The target is endoribonuclease YbeY from Gemmatimonadota.

Target sequence: MTDVHVDVATDGVRSPVARERVAQLARDVLRAERVRAAELSITFVAVERMAALNWTHLRHRGPTDIITFELPPAVPGAPVAGDIYIAPDVARENAARAGIGVREEIARLVVHGVLHALGHEHPEDEARTTSPMWRRQERLLDRLWNAREAVR

Starting binder sequence: MSSSAFSFSFIFLFLRRYQRRFLSYLRWLLRKLSEASDNGDEESAEEIKELIESAFEKHYEFIRLFLEAYESGDYEEVVKILIKYRSSF

In silico complex, binder last:
Amino acid sequence: MTDVHVDVATDGVRSPVARERVAQLARDVLRAERVRAAELSITFVAVERMAALNWTHLRHRGPTDIITFELPPAVPGAPVAGDIYIAPDVARENAARAGIGVREEIARLVVHGVLHALGHEHPEDEARTTSPMWRRQERLLDRLWNAREAVR
Amino acid sequence: MSSSAFSFSFIFLFLRRYQRRFLSYLRWLLRKLSEASDNGDEESAEEIKELIESAFEKHYEFIRLFLEAYESGDYEEVVKILIKYRSSF
Repeated sequence: MTDVHVDVATDGVRSPVARERVAQLARDVLRAERVRAAELSITFVAVERMAALNWTHLRHRGPTDIITFELPPAVPGAPVAGDIYIAPDVARENAARAGIGVREEIARLVVHGVLHALGHEHPEDEARTTSPMWRRQERLLDRLWNAREAVR
Repeated sequence: MSSSAFSFSFIFLFLRRYQRRFLSYLRWLLRKLSEASDNGDEESAEEIKELIESAFEKHYEFIRLFLEAYESGDYEEVVKILIKYRSSF
């Protein structure tokens, strides 16, 4: 029996991608990763809220595009949990800098956050984009988002 | 003193997510208990009962700390408590 729940909300901002599309992408990533039980939340927040979260929990100053609170299972086999916060205004700035659409950048952050919630890791420096997690992230993004957007 | 960085609606979102996580874990444990009982695995059944008891103890501890922080208006502390106790399951 599959017991996967993904909750998507906004707090003071609009999501560039419809909430159901975000939830479906997250479920598709979980299925591709063979996760049978999970409780994930994804919240789109204003940059001020992101900065508050970043400071309150991580003691980092300023906002970032995404924070993932990885919640490992209390016992082996219990449902995976994770809380993902995305600042769409930071994502919009990053997308513009990279020359891509904001909707693709949001989708990338969703895939990234789900993989982090599952315990995947990457370096914080320049080696990030050559890491196994980054390569898996980009393959999933292409298959589960980019290819499907081209048909829509 | 209160912080405007964390509105009531934002705290309530965290509270709902805490509640969902606790109930999801409890539901999963109850399913495992039924499976162990159906298989006659008394050792596993007892271990699962202990996990259920521990989950309720953590939940009651959360209730006390949440109410204390919320009544004092320390909404930053409320968020810290919600994050901490959600990770207990």

However plausible they look, the structures and binding effects described here are computed, not measured.

The first step combines p.Arg27Pro and p.Ile83Ala in the binder. Arg27, in the first helix, grazes the target's Asp3, while Ile83, in the third, rests on the target's Phe69. Against the starting design, the predicted advantage goes to the original. The variant has no reliable placement on the target. Proline can disrupt a helix and alanine gives up hydrophobic surface, so either could be responsible.

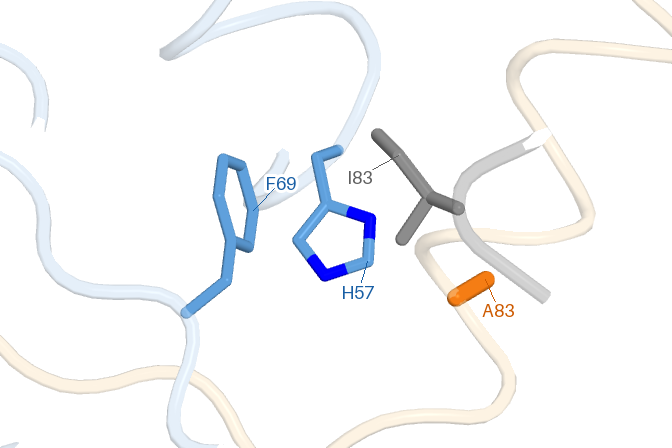
p.Ile83Ala near the target's His57 and Phe69, with the variant laid onto the earlier pose, the old side chain gray, the new one orange and target residues blue. Here and below, any dashes link polar atoms that lie close in one sampled model; a bond that most other predictions lack is treated as absent in the text.

Next comes p.Leu13His, at a first-helix leucine that lies against Ala9 on a target strand. Predicted affinity goes down, and the modelled binding position becomes uncertain. A polar ring may be a poor replacement for leucine beside a small, nonpolar side chain.

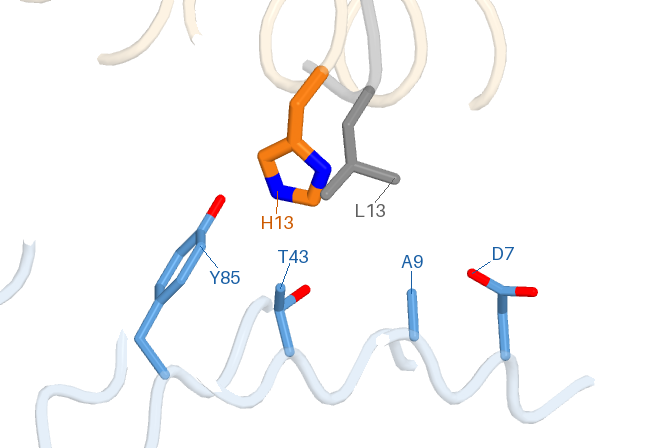
p.Leu13His with the target's Asp7, Ala9, Thr43 and Tyr85.

Consider p.Ser24Tyr with p.Arg86Trp. The binder's Ser24 brushes the target's Glu39 and Pro79, while Arg86, in the third helix, leans on the target's Leu71 and forms a salt bridge with Asp83. Relative to the best design so far, computed affinity is lowered. No dependable complex emerges. Both substitutions bring bulky rings and one removes a charge pair, but their effects cannot be separated.

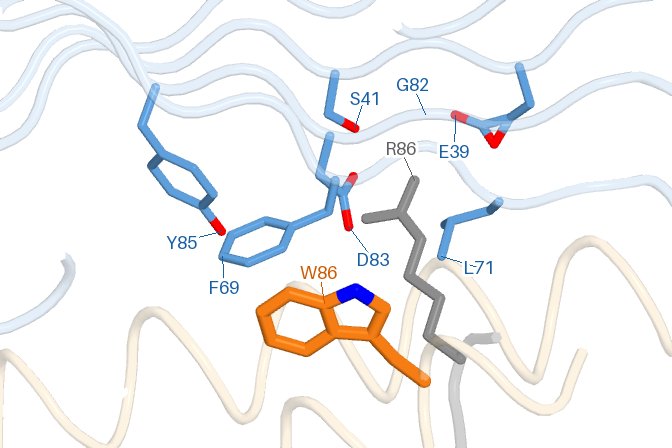
p.Arg86Trp among target residues including Phe69, Leu71, Asp83 and Tyr85.

The following step pairs p.Leu13Phe with p.Arg86Leu, revisiting the binder's contacts with the target's Ala9 and with Leu71 and Asp83. Introducing them is expected to lower binding, and again the docking is uncertain. Phenylalanine may be the wrong shape at position 13, or leucine at 86 may leave the target's aspartate without a partner. The starting design stays in place.

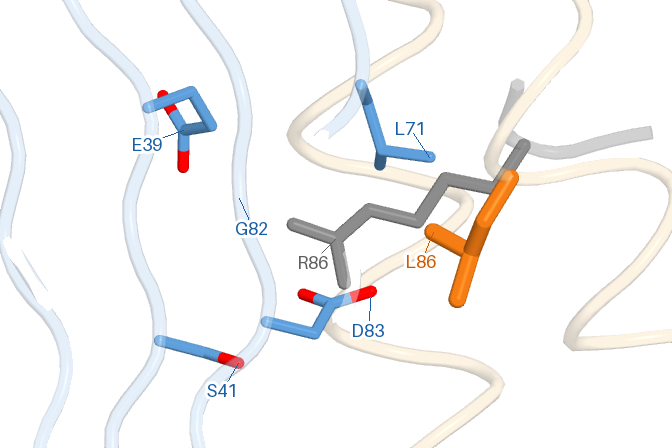
p.Arg86Leu among target residues including Leu71, Gly82 and Asp83.

Near the binder's N-terminus, the loop residue Phe6 sits against Arg49, Ala52 and Leu53 of a target helix. Compared with the best design so far, p.Phe6Tyr produces roughly equivalent predicted binding. Tyrosine stays against Ala52 and Leu53, and hydrogen bonds to their backbone and to the target's Thr56. Those bonds may only repay the cost of taking a hydroxyl out of water. The substitution is not kept.

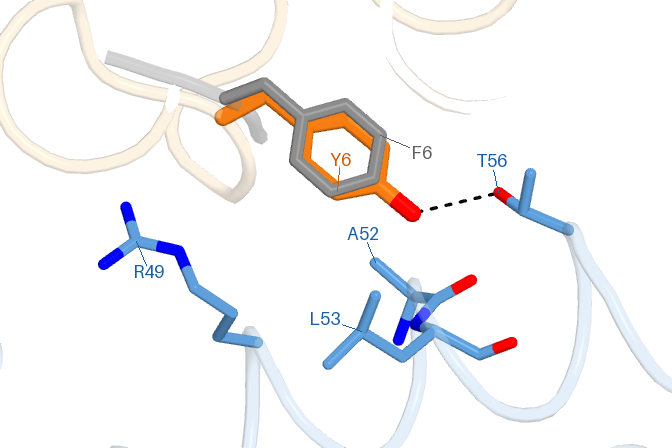
p.Phe6Tyr with the target's Arg49, Ala52, Leu53 and Thr56.

The substitution p.Glu76His changes a third-helix residue that rests on the target's Thr56. Against the best design so far, the prediction is a tie. Histidine only skims Thr56. Elsewhere, the binder's Ser87 settles against the target's Leu71, and the binder's Arg31 loses its salt bridge to Asp3. The glutamate's contact seems to matter little in this design, which goes on unchanged.

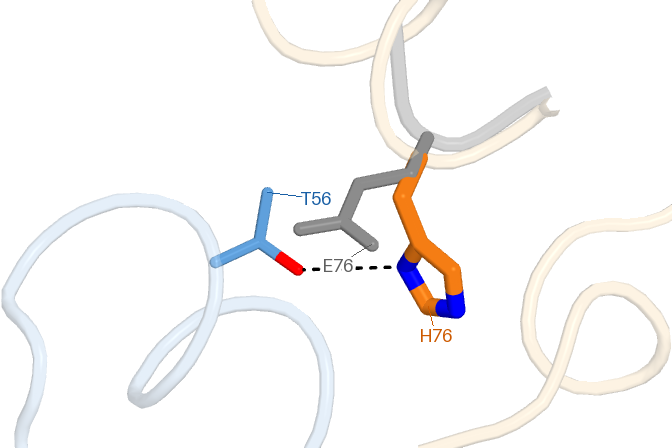
p.Glu76His beside the target's Thr56.

The next step is p.Phe10Tyr, at a first-helix ring that touches the target's Asp11, Arg49 and Leu53. Predicted affinity drops, and the complex can no longer be modelled with confidence. Since the only addition is a hydroxyl, this site may lack the room or a suitable partner for one.

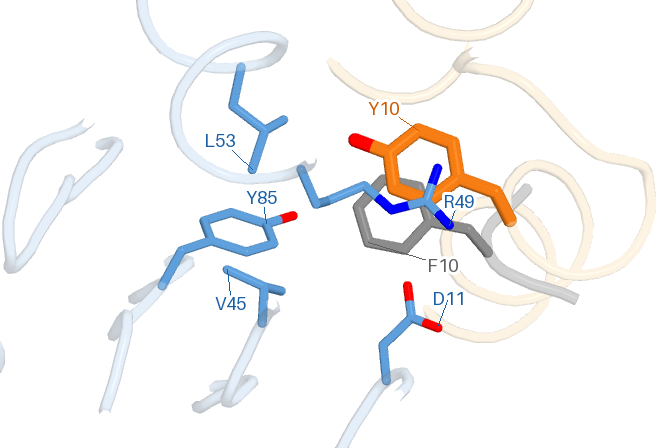
p.Phe10Tyr with the target's Asp11, Val45, Arg49, Leu53 and Tyr85.

Now take p.Arg17Asn together with p.Ser87Val. From the first helix, Arg17 forms a salt bridge with the target's Asp7 and hydrogen bonds to Ser41 and Thr43. Ser87, in the binder's tail, only just reaches the target's Leu71. Modelled affinity is raised, and this becomes the best design so far.

Asn17 hydrogen bonds to the target's Tyr85, while Val87 makes no lasting contact. The binder also gains contacts from Phe14 to the target's Leu53, from Arg27 to His5 and from Ser4 to Arg49, though Phe10 leaves Asp11. A shorter residue at 17 may let the helix sit more comfortably on the target's strands, but neither substitution is tested alone.

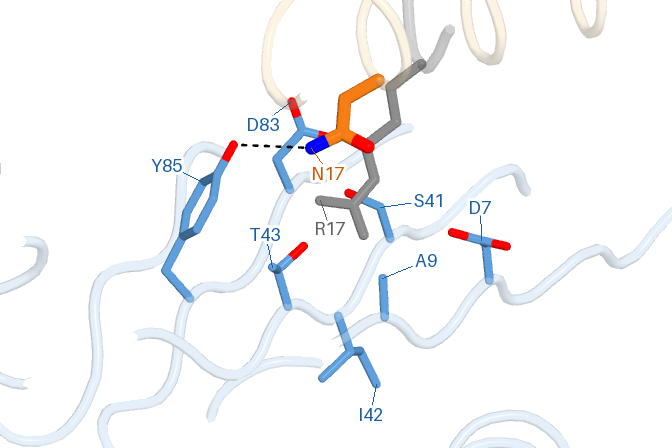
p.Arg17Asn among target residues including Asp7, Ser41, Thr43 and Tyr85.

On this new background, p.Phe6Tyr returns alongside p.Val87Thr. The binder's Phe6 now rests only on the target's Ala52, and Val87 has no regular partner. Introducing the pair is predicted to raise binding, and both are carried forward.

Tyr6 lies against the target's Arg49, Ala52 and Leu53, hydrogen bonding to Thr56 and to the backbone of Ala52 and Leu53. Thr87 meets the target's Leu71, and the binder's Phe10 reaches Tyr85. Both ends of the binder look better anchored. Tyrosine alone made little difference earlier, so the gain could come from threonine, the combination or the changed background.

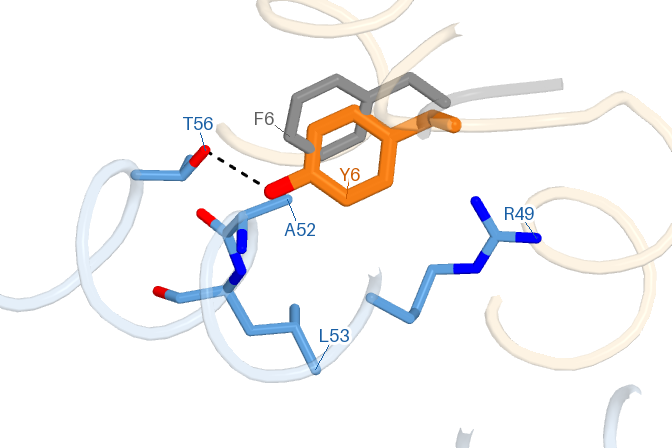
p.Phe6Tyr against the target's Arg49, Ala52, Leu53 and Thr56.

The substitutions p.Ala5Met and p.Ser7Pro flank that tyrosine. Both original residues hydrogen bond to the target's Arg49, Ala5 through its backbone. Compared with the best design so far, the pair produces looser predicted binding. Met5 keeps the backbone bond and touches the target's Ala52, but Pro7 merely rests against Arg49, and Tyr6 loses its bond to the target's Leu53 backbone. Proline cannot donate a hydrogen bond and may reshape the loop, though methionine could share the blame.

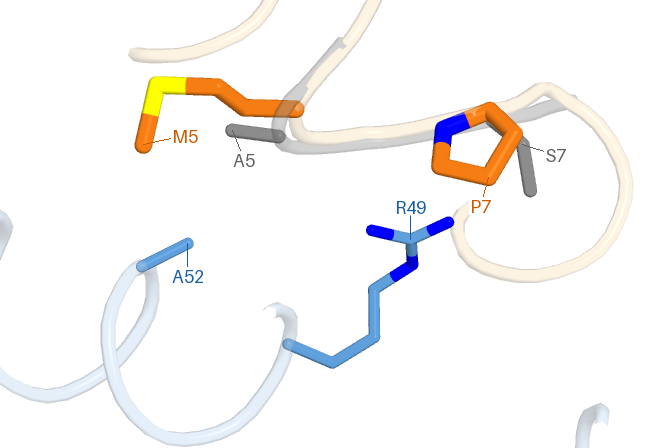
p.Ala5Met and p.Ser7Pro beside the target's Arg49 and Ala52.

With p.Arg86Gln, the binder swaps an arginine that now lies across the target's Phe69 and Leu71. The predicted advantage goes to the best design so far, by a wide margin. Glutamine hydrogen bonds to the target's Asp83 but leaves both hydrophobic residues, and the binder's distant Tyr6 loses its bonds to the target backbone. Arginine probably suits this spot because it combines a long reach over nonpolar surface with a positive charge near an aspartate.

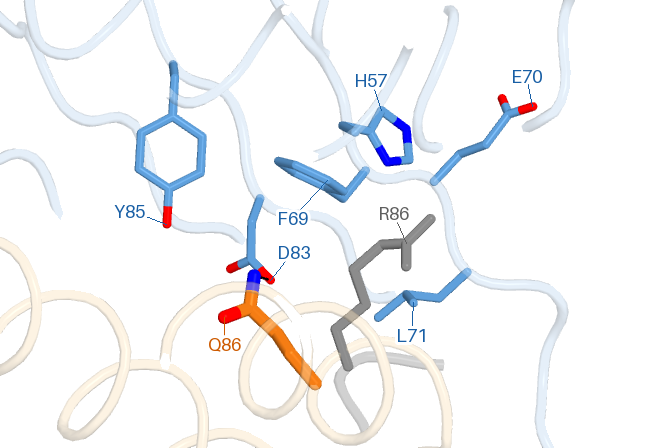
p.Arg86Gln among target residues including Phe69, Leu71, Asp83 and Tyr85.

Next is p.Trp28Phe. This first-helix tryptophan nestles against the target loop containing Val75, Gly77, Ala78 and Pro79, and hydrogen bonds to the Gly77 backbone. Predicted affinity stays about flat. Phenylalanine covers the same residues without the hydrogen bond, suggesting that the aromatic surface does most of the work. Tryptophan is retained.

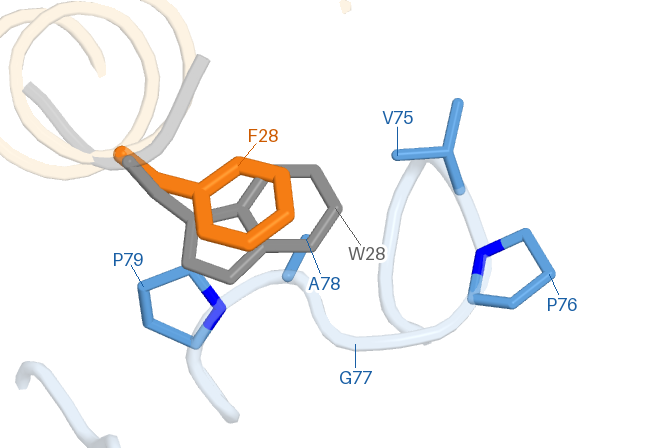
p.Trp28Phe against the target loop from Val75 to Pro79.

Consider p.Trp28Phe and p.Arg86Gln together, altering the binder's contacts with that loop and with the target's Phe69 and Leu71. Relative to the best design so far, computed affinity is sharply lowered. Phe28 still covers the loop, Gln86 again trades the hydrophobic contacts for a hydrogen bond to the target's Asp83, and the binder's Tyr6 slips off Arg49 and Leu53. Given the separate results, glutamine is the likely cause.

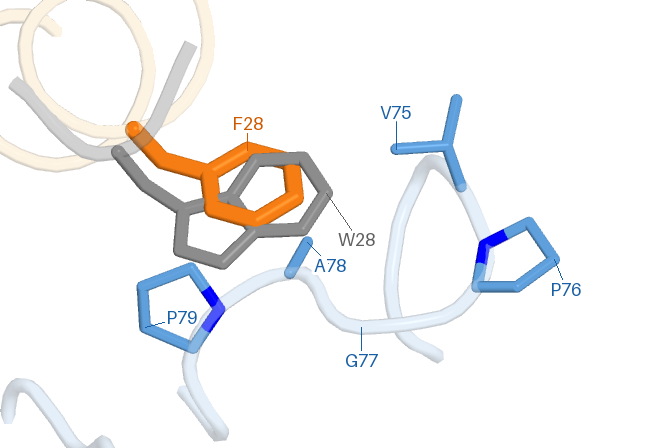
p.Trp28Phe with the target's Val75, Pro76, Gly77, Ala78 and Pro79.

The substitution p.Glu76Arg reverses the charge of a binder residue now in light contact with the target's Trp55, Thr56 and Arg59. Introducing it is expected to lower binding. The new arginine rests on Trp55 but brings its positive charge close to Arg59, and the binder's Tyr6 again loses contact with Arg49 and Leu53. Repulsion would explain why arginine costs something where the largely neutral histidine, in an earlier design, did not.

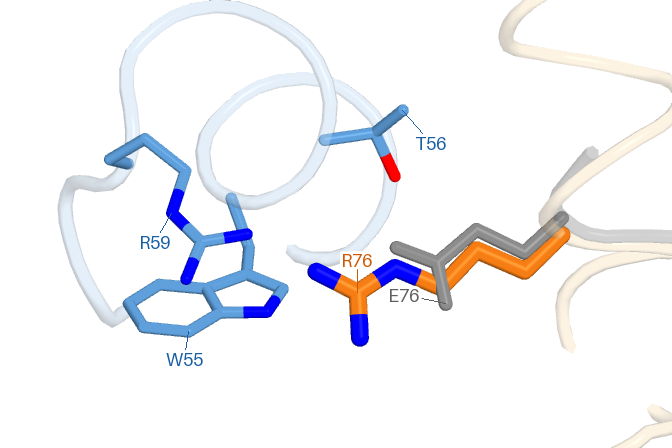
p.Glu76Arg with the target's Trp55, Thr56 and Arg59.

The next step joins p.Ala5Met to p.Phe89Arg. The binder's Ala5 holds the target's Arg49 through a backbone hydrogen bond, and the terminal Phe89 grazes the target's Ala74. Compared with the best design so far, the pair produces weaker modelled binding. Met5 touches the target's Ala52 but loses the Arg49 bond, while Arg89 turns up at the target's Leu58 and bonds through its backbone to His116. The tail seems to have moved, and Tyr6 loses its bond to the target's Leu53. Which substitution is responsible remains open.

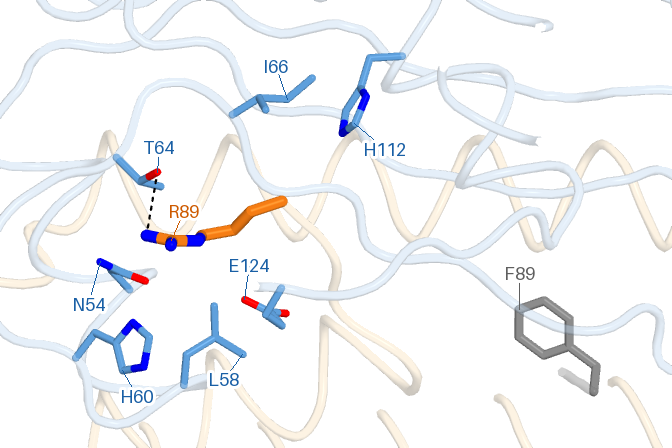
p.Phe89Arg near target residues including Leu58, His60 and His112, with the old binder laid onto the new pose.

With p.Phe14Met, the first helix exchanges a ring that touches the target's Leu53, Phe69 and Tyr85 for a flexible chain. The predicted advantage goes to the variant, and it is large, making this the best design so far. Met14 only skims the target's Tyr85. The binder's Glu76 gains a salt bridge with the target's Arg59, while Asn17 loses its bond to Tyr85. The contacts do not readily explain so big a gain, though removing a rigid ring may relieve crowding.

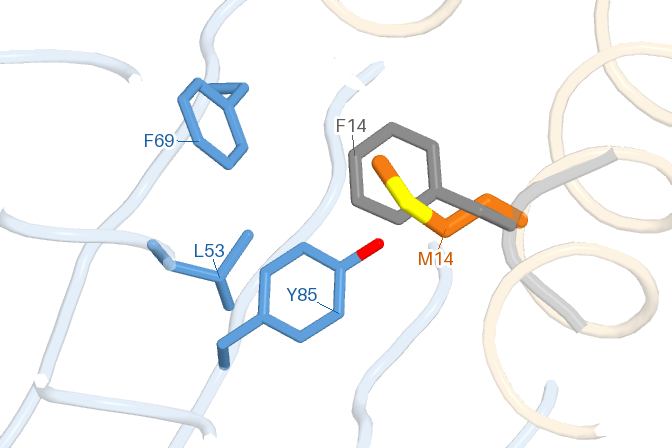
p.Phe14Met with the target's Leu53, Phe69 and Tyr85.

Then p.Ala5Met is paired with p.Phe10Tyr. The binder's Ala5 still bonds to the target's Arg49, and Phe10 is surrounded by the target's Asp11, Arg49, Leu53 and Tyr85. Predicted affinity falls steeply. Tyr10 keeps the same neighbors, and Met5 keeps its backbone bond while adding the target's Ala52 and Trp55. Farther away, the binder's Ile83 leaves the target's His57 and Thr87 leaves Leu71, although new salt bridges form along the first helix. A poorly accommodated hydroxyl would fit the earlier result for Tyr10, but every variant containing Met5 has also lost ground.

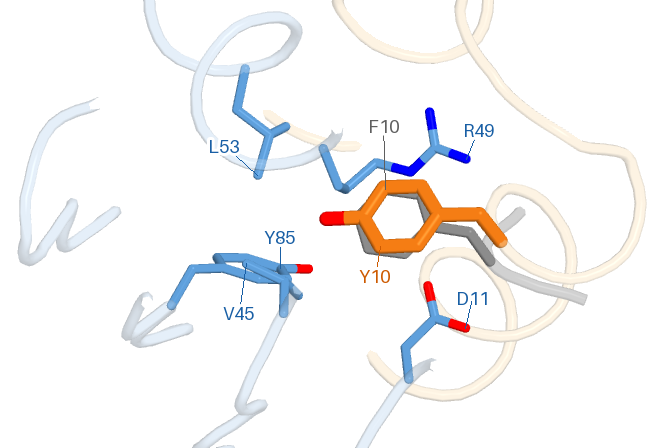
p.Phe10Tyr amid the target's Asp11, Val45, Arg49, Leu53 and Tyr85.

The best design overall carries p.Phe6Tyr, p.Phe14Met, p.Arg17Asn and p.Ser87Thr. It is predicted to bind far better than the starting design, with a confidently modelled interface.

Final binder sequence: MSSSAYSFSFIFLMLRNYQRRFLSYLRWLLRKLSEASDNGDEESAEEIKELIESAFEKHYEFIRLFLEAYESGDYEEVVKILIKYRTSF

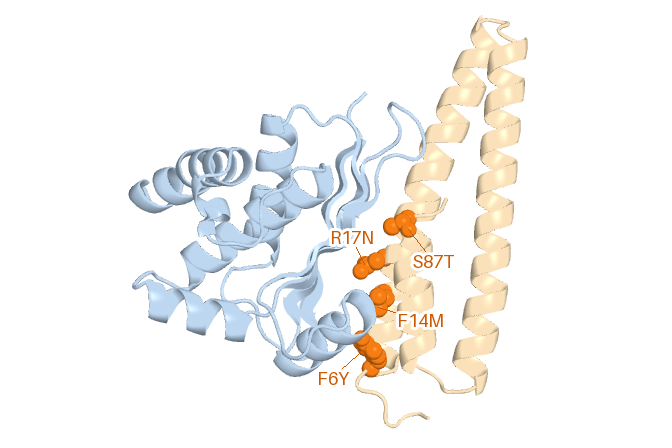
The final complex, with the target pale blue, the binder pale orange and the side chains that differ from the start shown as orange spheres.

Against this target, the predictions favor a binder that holds the helix around Arg49, the neighboring strands and the loop around Val75 together. At the target helix, they favor Phe10 against Arg49 and Leu53, with Tyr6 hydrogen bonding nearby and Ala5 and Ser7 holding Arg49. Over the strands, they favor leucine at binder position 13 and flexible methionine at 14, the clearest single gain. Asn17 and Thr87, small polar residues by the target's Ser41 and Leu71, both belong to favorable combinations. The target loop accepts either tryptophan or phenylalanine at binder position 28.

On the binder's third helix, the predictions favor Arg86, which spans the target's Phe69 and Leu71 and pairs with Asp83, with hydrophobic Ile83 beside it and Glu76 facing the target's Arg59. They argue against glutamine at 86, arginine at 76, tyrosine at 10 and histidine at 13. Prolines at 7 and 27 and methionine at 5 also deserve caution, although each appears only alongside another substitution.